# Nanobody variants against a helical face of a HicB-like antitoxin

The nanobody covers a mostly helical surface of its target, a bacterial HicB-like antitoxin domain protein from a toxin-antitoxin system. Acidic side chains line this surface, interspersed with a nonpolar patch of alanine, leucine and cysteine. All structures and binding effects described here are computed, and none was measured experimentally.

Target sequence: MADYSFTAVIEPDDDSFHAYVPALPGCHTFGDTIDEARANLIEAVELHIACLIEDGIEVPHEAGEPIVEKLHVLLPA

Starting nanobody: QVQLQESGGGLVQPGGSLRLSCAASGTIISEHIMGWYRQAPGKERELVASQGRRGITLYAESVEGRFTISRDNVKNTLYLQMNSLKPEDTAMYYCRDYDEGSWGQGTQVTVSS

Co-folded model of the target and the binder:
Amino acid sequence: MADYSFTAVIEPDDDSFHAYVPALPGCHTFGDTIDEARANLIEAVELHIACLIEDGIEVPHEAGEPIVEKLHVLLPA
Amino acid sequence: QVQLQESGGGLVQPGGSLRLSCAASGTIISEHIMGWYRQAPGKERELVASQGRRGITLYAESVEGRFTISRDNVKNTLYLQMNSLKPEDTAMYYCRDYDEGSWGQGTQVTVSS
Repeated sequence: MADYSFTAVIEPDDDSFHAYVPALPGCHTFGDTIDEARANLIEAVELHIACLIEDGIEVPHEAGEPIVEKLHVLLPA
Repeated sequence: QVQLQESGGGLVQPGGSLRLSCAASGTIISEHIMGWYRQAPGKERELVASQGRRGITLYAESVEGRFTISRDNVKNTLYLQMNSLKPEDTAMYYCRDYDEGSWGQGTQVTVSS
């Protein structure tokens, strides 16, 4: 059993949450709560990886830990 | 012994619909990752649709919006509803159980005018 690790992003989307994995293009899902979105994303990742392996495509590898920052930018009014 | 038996293929006109079935025996598919693949003559077998253990789905871009994967856990059967069929959908369609590592024998779908 191989173990895979990916960065997940979960963000608010109106009354729900959008979740995705930057390293897996097209791996997106939604949930009504953060917990639901996370659970759906875990299953979506499992499904994406299983399909890539079956198709003989290399599973993408993250280049390292992403850095998440909030930028403050001032613009003239 | 695990067996996957596809059915529901046939000849249909462009724009038509078919529903494929994959009846499983020798295993319970309710908690399995399942999928539908297809192979046209002279081409590699390709993913059409897959469904995770809780029902998350993945579709090939060429079929998204037209095909729907589903299952009936009481009948232990996987389905593929195929709508708005095109000649490019002509292929042998195979059922895949990722957890068992099993393939069905396939059912032919032919879309022609």

Numbering is sequential along each chain and follows no antibody scheme. In the starting model, binder CDR2 residues 53 to 58 lie along the target helix from Ala39 to Cys51, and Ile33 of CDR1 rests on target Glu46. Binder framework residues Tyr37 and Leu47, with Arg96 and Tyr98 of CDR3, cover the region around target Cys51 and Glu54. Each variant is made from, and compared with, the highest-ranked sequence so far, called the working design.

## 1. R53K

R53K, in CDR2, gives a far better predicted binder. The arginine lies against target Glu46 and forms a salt bridge with it, whereas the lysine makes a backbone hydrogen bond to target Glu43. Binder Ile33 and Ile56 now reach target Leu47, and binder Trp103 meets target Glu54. Binder Arg54 loses its salt bridge to target Glu43, and binder Leu58 and Tyr98 leave target Cys51. Closer nonpolar packing may outweigh the lost charge pairs. This variant becomes the working design.

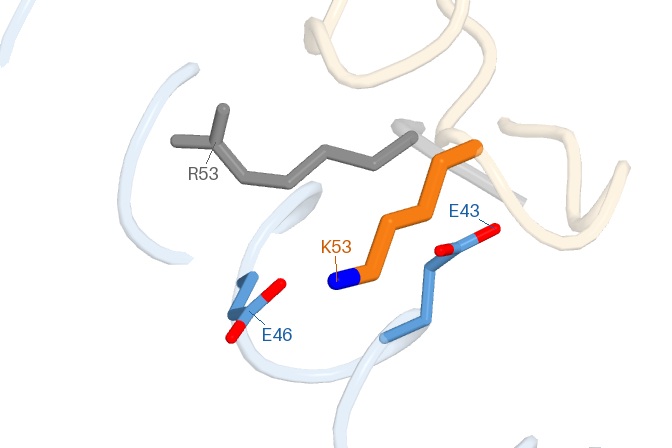
R53K beside target Glu43 and Glu46, with the old side chain in gray, the new one in orange and target residues in blue. In every panel, a dashed line is a polar contact in that particular model; only those that persist from model to model count as bonds in the text.

## 2. G52D

With G52D in CDR2, the nanobody ranks far lower. The glycine only grazes target Glu43 and Leu47, and the aspartate variant cannot be placed reliably on the target. A side chain here may crowd the loop, and a negative charge is probably unwelcome near the glutamate.

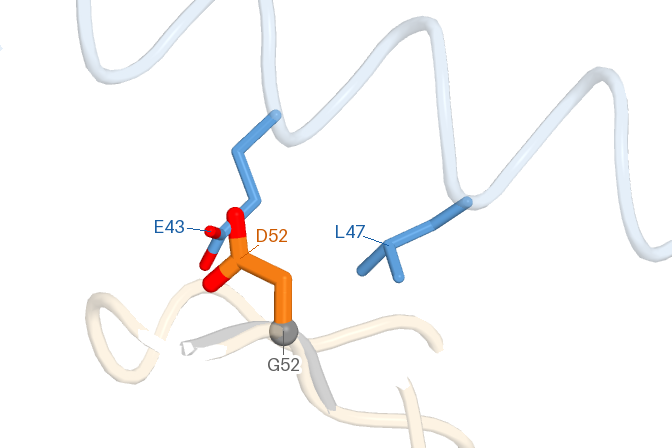
G52D laid onto the earlier design's pose, with target Glu43 and Leu47.

## 3. L58Y

The CDR2 mutation L58Y is strongly disfavored by the calculation. Leucine sits against target Leu47 and His48, while tyrosine leaves the binding arrangement uncertain. Its larger, rigid ring may not fit the space that leucine occupies.

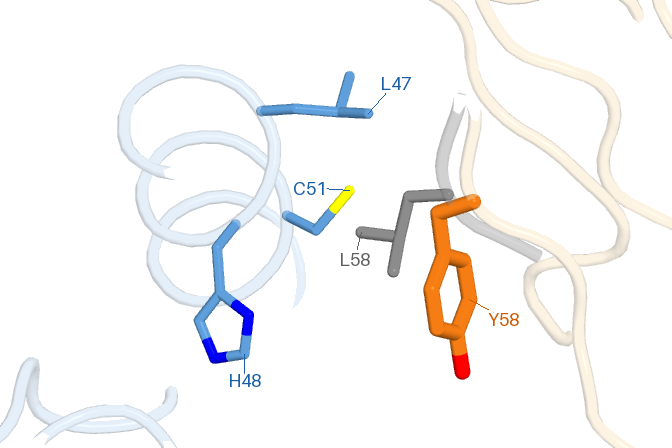
L58Y with target Leu47, His48 and Cys51.

## 4. I33N

I33N, in CDR1, yields a much poorer predicted binder. Isoleucine packs against target Glu46 and Leu47. Asparagine keeps the leucine contact but exchanges packing on the glutamate for a hydrogen bond. Because polar groups must shed water to pair, that bond may not repay the loss of nonpolar surface.

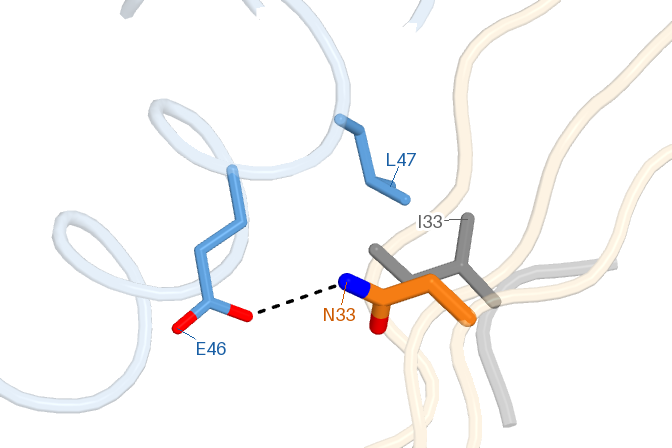
I33N next to target Glu46 and Leu47.

## 5. R54Q

The variant carrying R54Q in CDR2 ranks far below the working design. Arginine lies across target Ala39 and Glu43, hydrogen-bonds to target Asn40, and bonds to the same glutamate through its backbone. Glutamine gives no dependable model of the complex, possibly because its shorter, polar side chain covers this patch poorly.

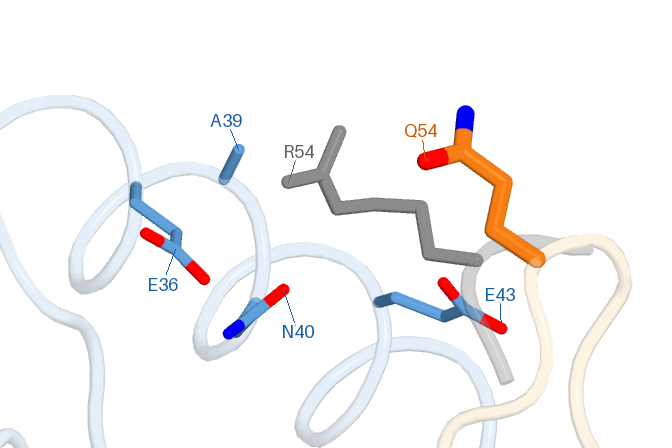
R54Q with target Glu36, Ala39, Asn40 and Glu43.

## 6. R54N

R54N, at the same CDR2 position, is heavily disfavored by the calculation. No trustworthy pose emerges, so its contacts are unknown. Asparagine has little hydrocarbon to offer and may be unable to replace the packing of arginine's stem on target Ala39 and Glu43.

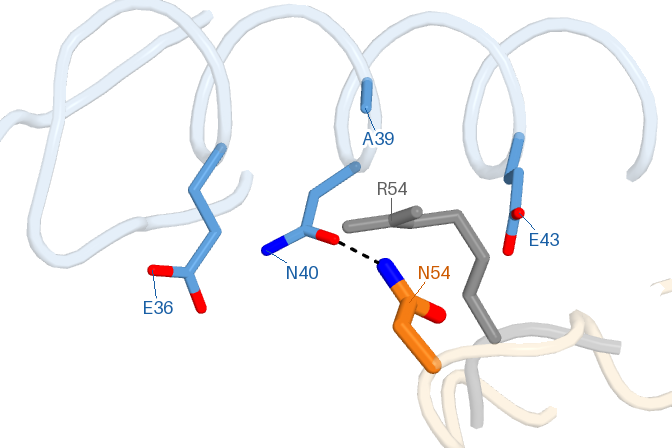
R54N near target Ala39, Asn40 and Glu43.

## 7. I56M

With I56M in CDR2, the modelled interface deteriorates sharply. Isoleucine nestles among target Asn40, Glu43, Ala44 and Leu47, and its backbone bonds to the glutamate. Methionine is also nonpolar, yet the variant has no well-defined placement, which suggests that side-chain shape matters here.

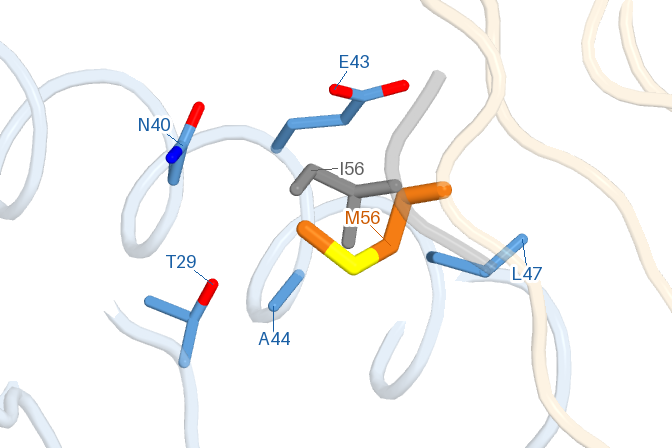
I56M among target Thr29, Asn40, Glu43, Ala44 and Leu47.

## 8. Y98F

Y98F removes a hydroxyl from CDR3 and ranks lower. Tyrosine contacts target Ala50, and phenylalanine extends this to target Cys51 and Glu54. Binder Tyr37 gains a hydrogen bond to target Asp55, while binder Leu58 trades target Leu47 for Cys51. That trade may be costly, but the contacts do not clearly explain the decline.

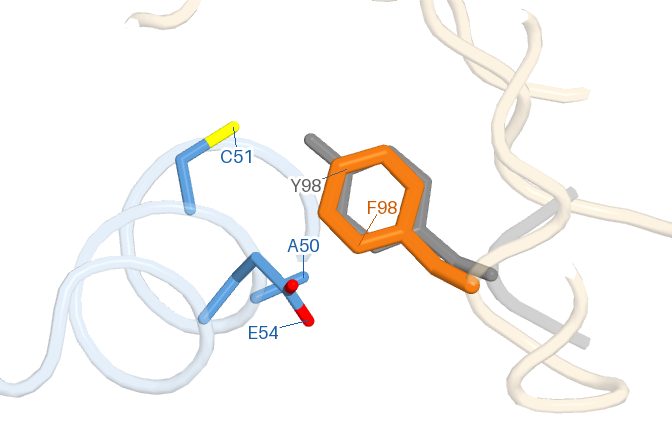
Y98F with target Ala50, Cys51 and Glu54.

## 9. R54Y

R54Y puts an aromatic ring in CDR2 and produces a far poorer predicted binder. The calculation finds no convincing complex. A broad, rigid ring may be unable to settle over target Ala39 and Glu43 as arginine does.

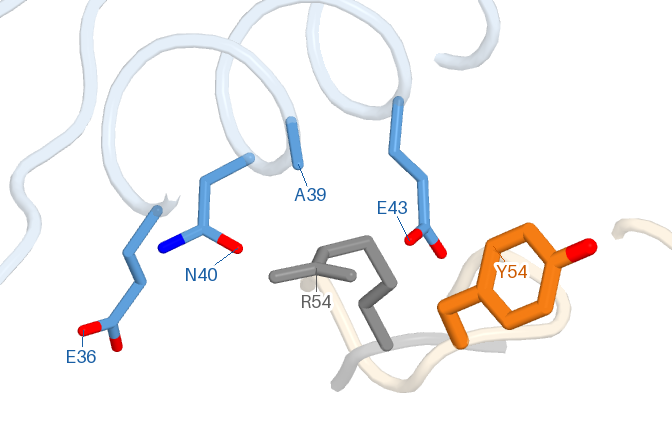
R54Y beside target Ala39, Asn40 and Glu43.

## 10. I56Y

The calculation strongly disfavors I56Y in CDR2. Tyrosine loses isoleucine's contact with target Asn40 but keeps the others, adds packing and a hydrogen bond at target His48, and bonds to the backbone of target Gly26. Binder Ser50 also reaches target Leu47, and binder Leu58 and Tyr98 reach target Cys51. These gains do not account for the result, although accommodating the ring may strain the fit.

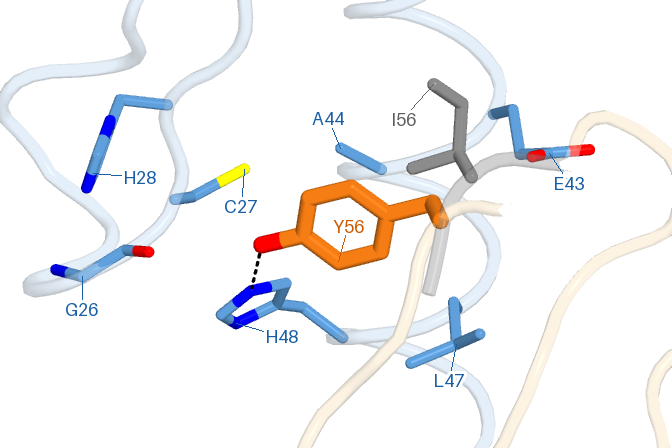
I56Y with target Gly26, Glu43, Ala44, Leu47 and His48.

## 11. Q51I

Q51I, at the start of CDR2, is a poorer predicted binder. Glutamine and isoleucine both make only marginal contact with target Leu47, so the contacts offer no explanation. An indirect effect on the loop's conformation is possible.

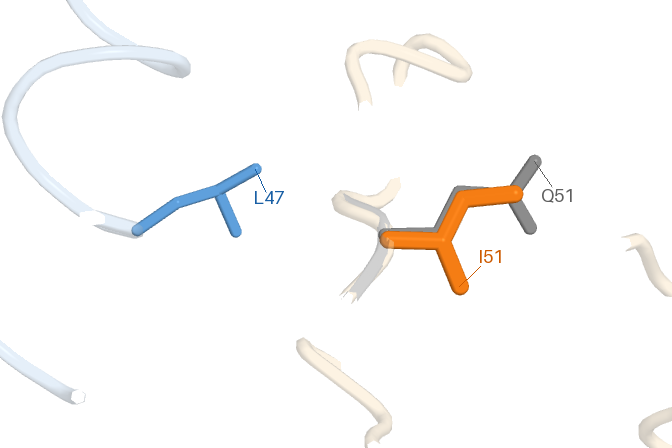
Q51I and target Leu47.

## 12. R54I

The CDR2 variant R54I ranks about level with the working design. Isoleucine lacks arginine's hydrogen bond to target Asn40 but preserves the packing on target Ala39 and Glu43 and the backbone bond to the latter. This suggests that a positive charge is dispensable when the packing is suitable. The working design retains arginine.

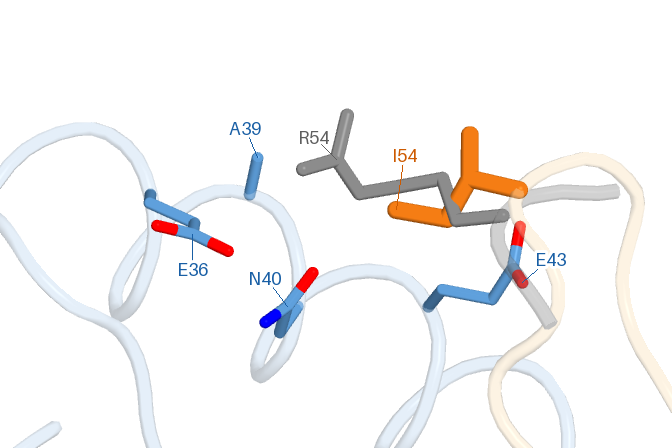
R54I with target Glu36, Ala39, Asn40 and Glu43.

## 13. T57M

T57M, in CDR2, ranks much lower. Threonine scarcely meets target Leu47, yet with methionine the nanobody's position becomes uncertain. Direct contacts do not explain this, but the β-branched threonine may help hold its binder neighbors Ile56 and Leu58 in place.

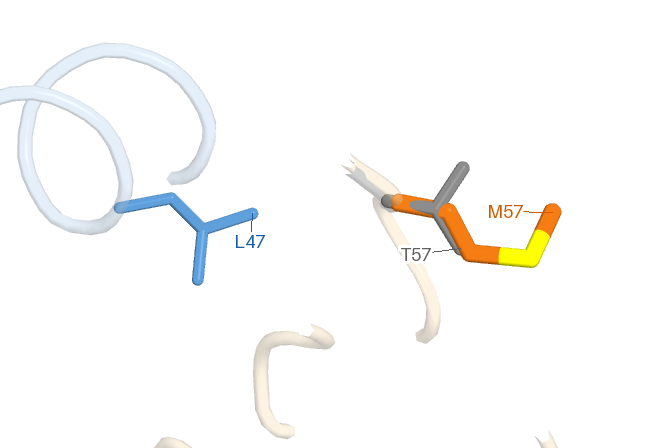
T57M near target Leu47.

## 14. L58S

When L58S shortens this CDR2 side chain, the modelled interface deteriorates greatly. No reliable pose is obtained, and serine is probably too small and polar to replace leucine against target Leu47 and His48. Together with L58Y, this points to a preference for a medium-sized aliphatic residue.

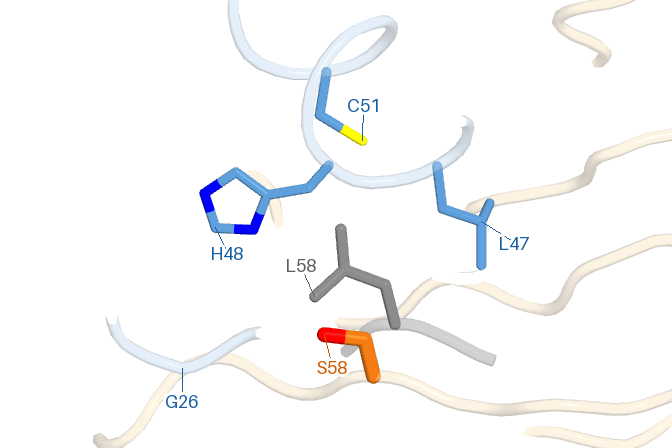
L58S with target Gly26, Leu47, His48 and Cys51.

## 15. R54K

R54K conserves the charge in CDR2 and is a far poorer predicted binder. The lysine variant cannot be positioned with confidence. Positive charge alone thus appears insufficient, and lysine may fail to reproduce the fit that arginine and isoleucine achieve on target Ala39 and Glu43.

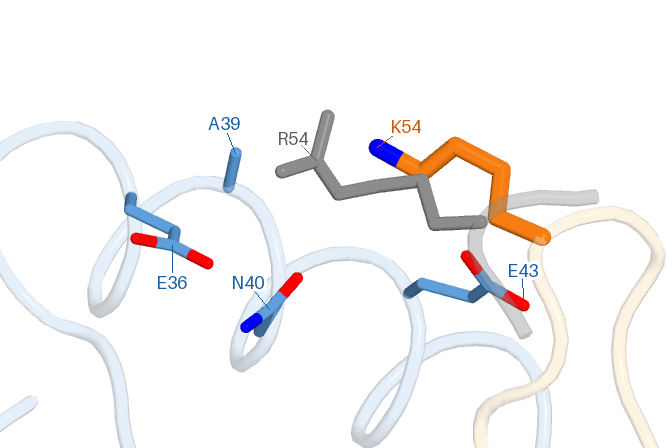
R54K next to target Ala39, Asn40 and Glu43.

## 16. R96I

With R96I in CDR3, the modelled interface improves. Arginine's salt bridge to target Glu54 gives way to isoleucine packing on the same residue. Binder Tyr98 also gains contact with that glutamate, and binder Tyr37 forms a hydrogen bond to target Asp55. The compact side chain may let this end of the helix sit more snugly against the nanobody. The working design now carries R53K/R96I.

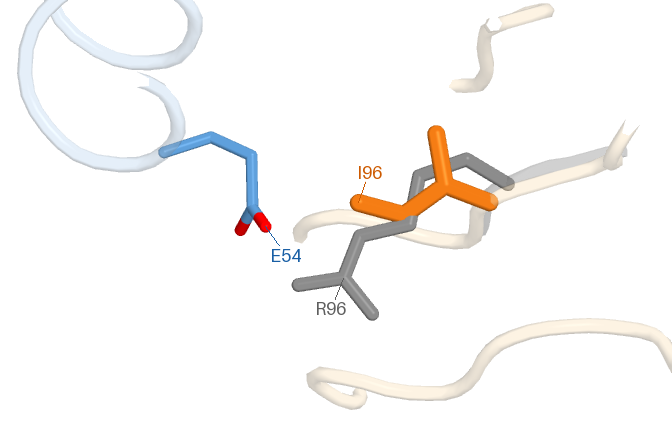
R96I beside target Glu54.

## 17. I56N

I56N, in CDR2, ranks far below the updated working design. Asparagine adds hydrogen bonds to target Thr29, Glu43 and the Asn40 backbone, but gives up isoleucine's packing on target Ala44 and Leu47. Binder Leu58 also loses target Leu47. The polar bonds apparently cannot compensate for uncovering the nonpolar patch.

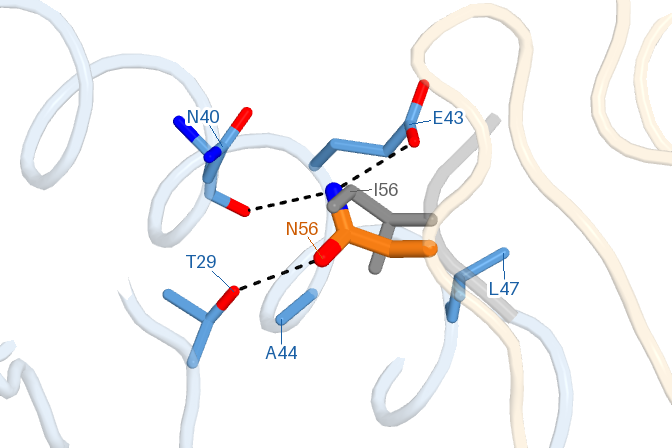
I56N among target Thr29, Asn40, Glu43, Ala44 and Leu47.

## 18. R54V

The CDR2 mutation R54V is strongly disfavored by the calculation. Valine keeps the packing and backbone bond at target Glu43 but loses arginine's contacts with target Ala39 and Asn40. Since isoleucine is tolerated without the bond to that asparagine, failure to reach the alanine is the likelier cause, although the two variants come from different working designs.

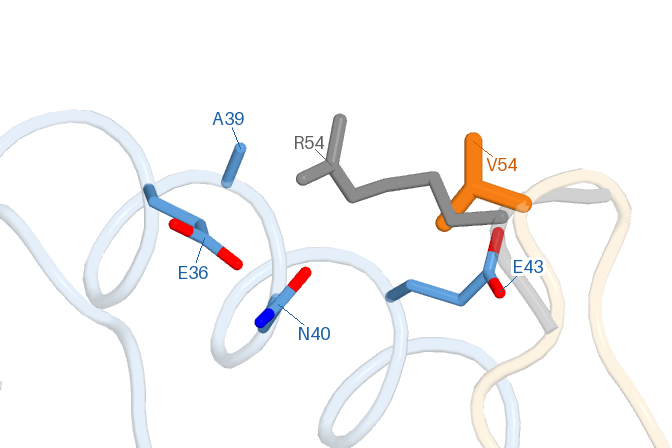
R54V with target Glu36, Ala39, Asn40 and Glu43.

## 19. G52N

G52N, in CDR2, makes a much poorer predicted binder. Glycine lies at the edge of contact with target Glu43 and Leu47, and asparagine leaves no credible pose. Neutral asparagine fares like aspartate, so limited space or a need for glycine's backbone freedom is a more plausible cause than charge alone.

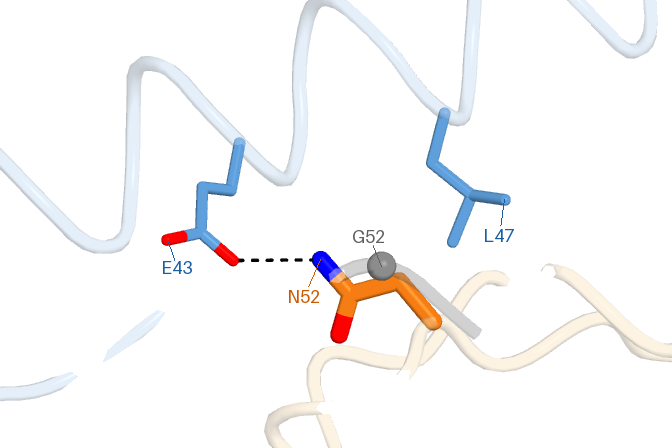
G52N near target Glu43 and Leu47.

## The final design and what the predictions favor

The highest-ranked design carries R53K/R96I and is a far better predicted binder than the starting nanobody. Its interface is modelled with moderate confidence.

Final nanobody: QVQLQESGGGLVQPGGSLRLSCAASGTIISEHIMGWYRQAPGKERELVASQGKRGITLYAESVEGRFTISRDNVKNTLYLQMNSLKPEDTAMYYCIDYDEGSWGQGTQVTVSS

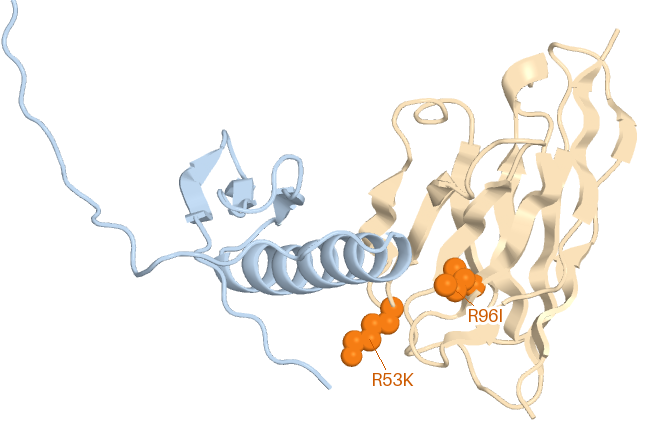
The whole final complex, with the target in pale blue, the binder in pale orange and the R53K/R96I side chains as orange spheres.

The predictions favor an interface built on CDR2, where the backbone of binder residues 53 to 56 hydrogen-bonds to target Glu43. Beside this anchor, binder Ile33, Ile56 and Leu58 gather around target Leu47. Branched aliphatic side chains suit these positions, and every replacement tried there ranks far lower, even those that add hydrogen bonds. Binder position 54 accepts arginine or isoleucine, both of which span target Ala39 and Glu43, whereas glutamine, asparagine, tyrosine, lysine and valine are disfavored.

Farther along the helix, the calculation favors surrounding target Glu54 with nonpolar and aromatic side chains, supplied by binder Ile96, Tyr37, Tyr98 and Trp103. Tyrosine is preferred to phenylalanine at binder position 98. The framework also contributes in the final model, with binder Tyr37 bonding to target Asp55 and binder Leu47 resting on target Cys51.

Although the surface is acidic, salt bridges are a poor guide to its predicted preferences, since lysine at binder position 53 and isoleucine at 96 each outrank a salt-bridging arginine. The predictions also favor keeping binder Gln51, Gly52 and Thr57, which hardly contact the target but may shape the loop. They argue against adding a polar side chain at that glycine, enlarging the aliphatic residues of CDR2, or trading coverage of target Leu47 for polar contacts.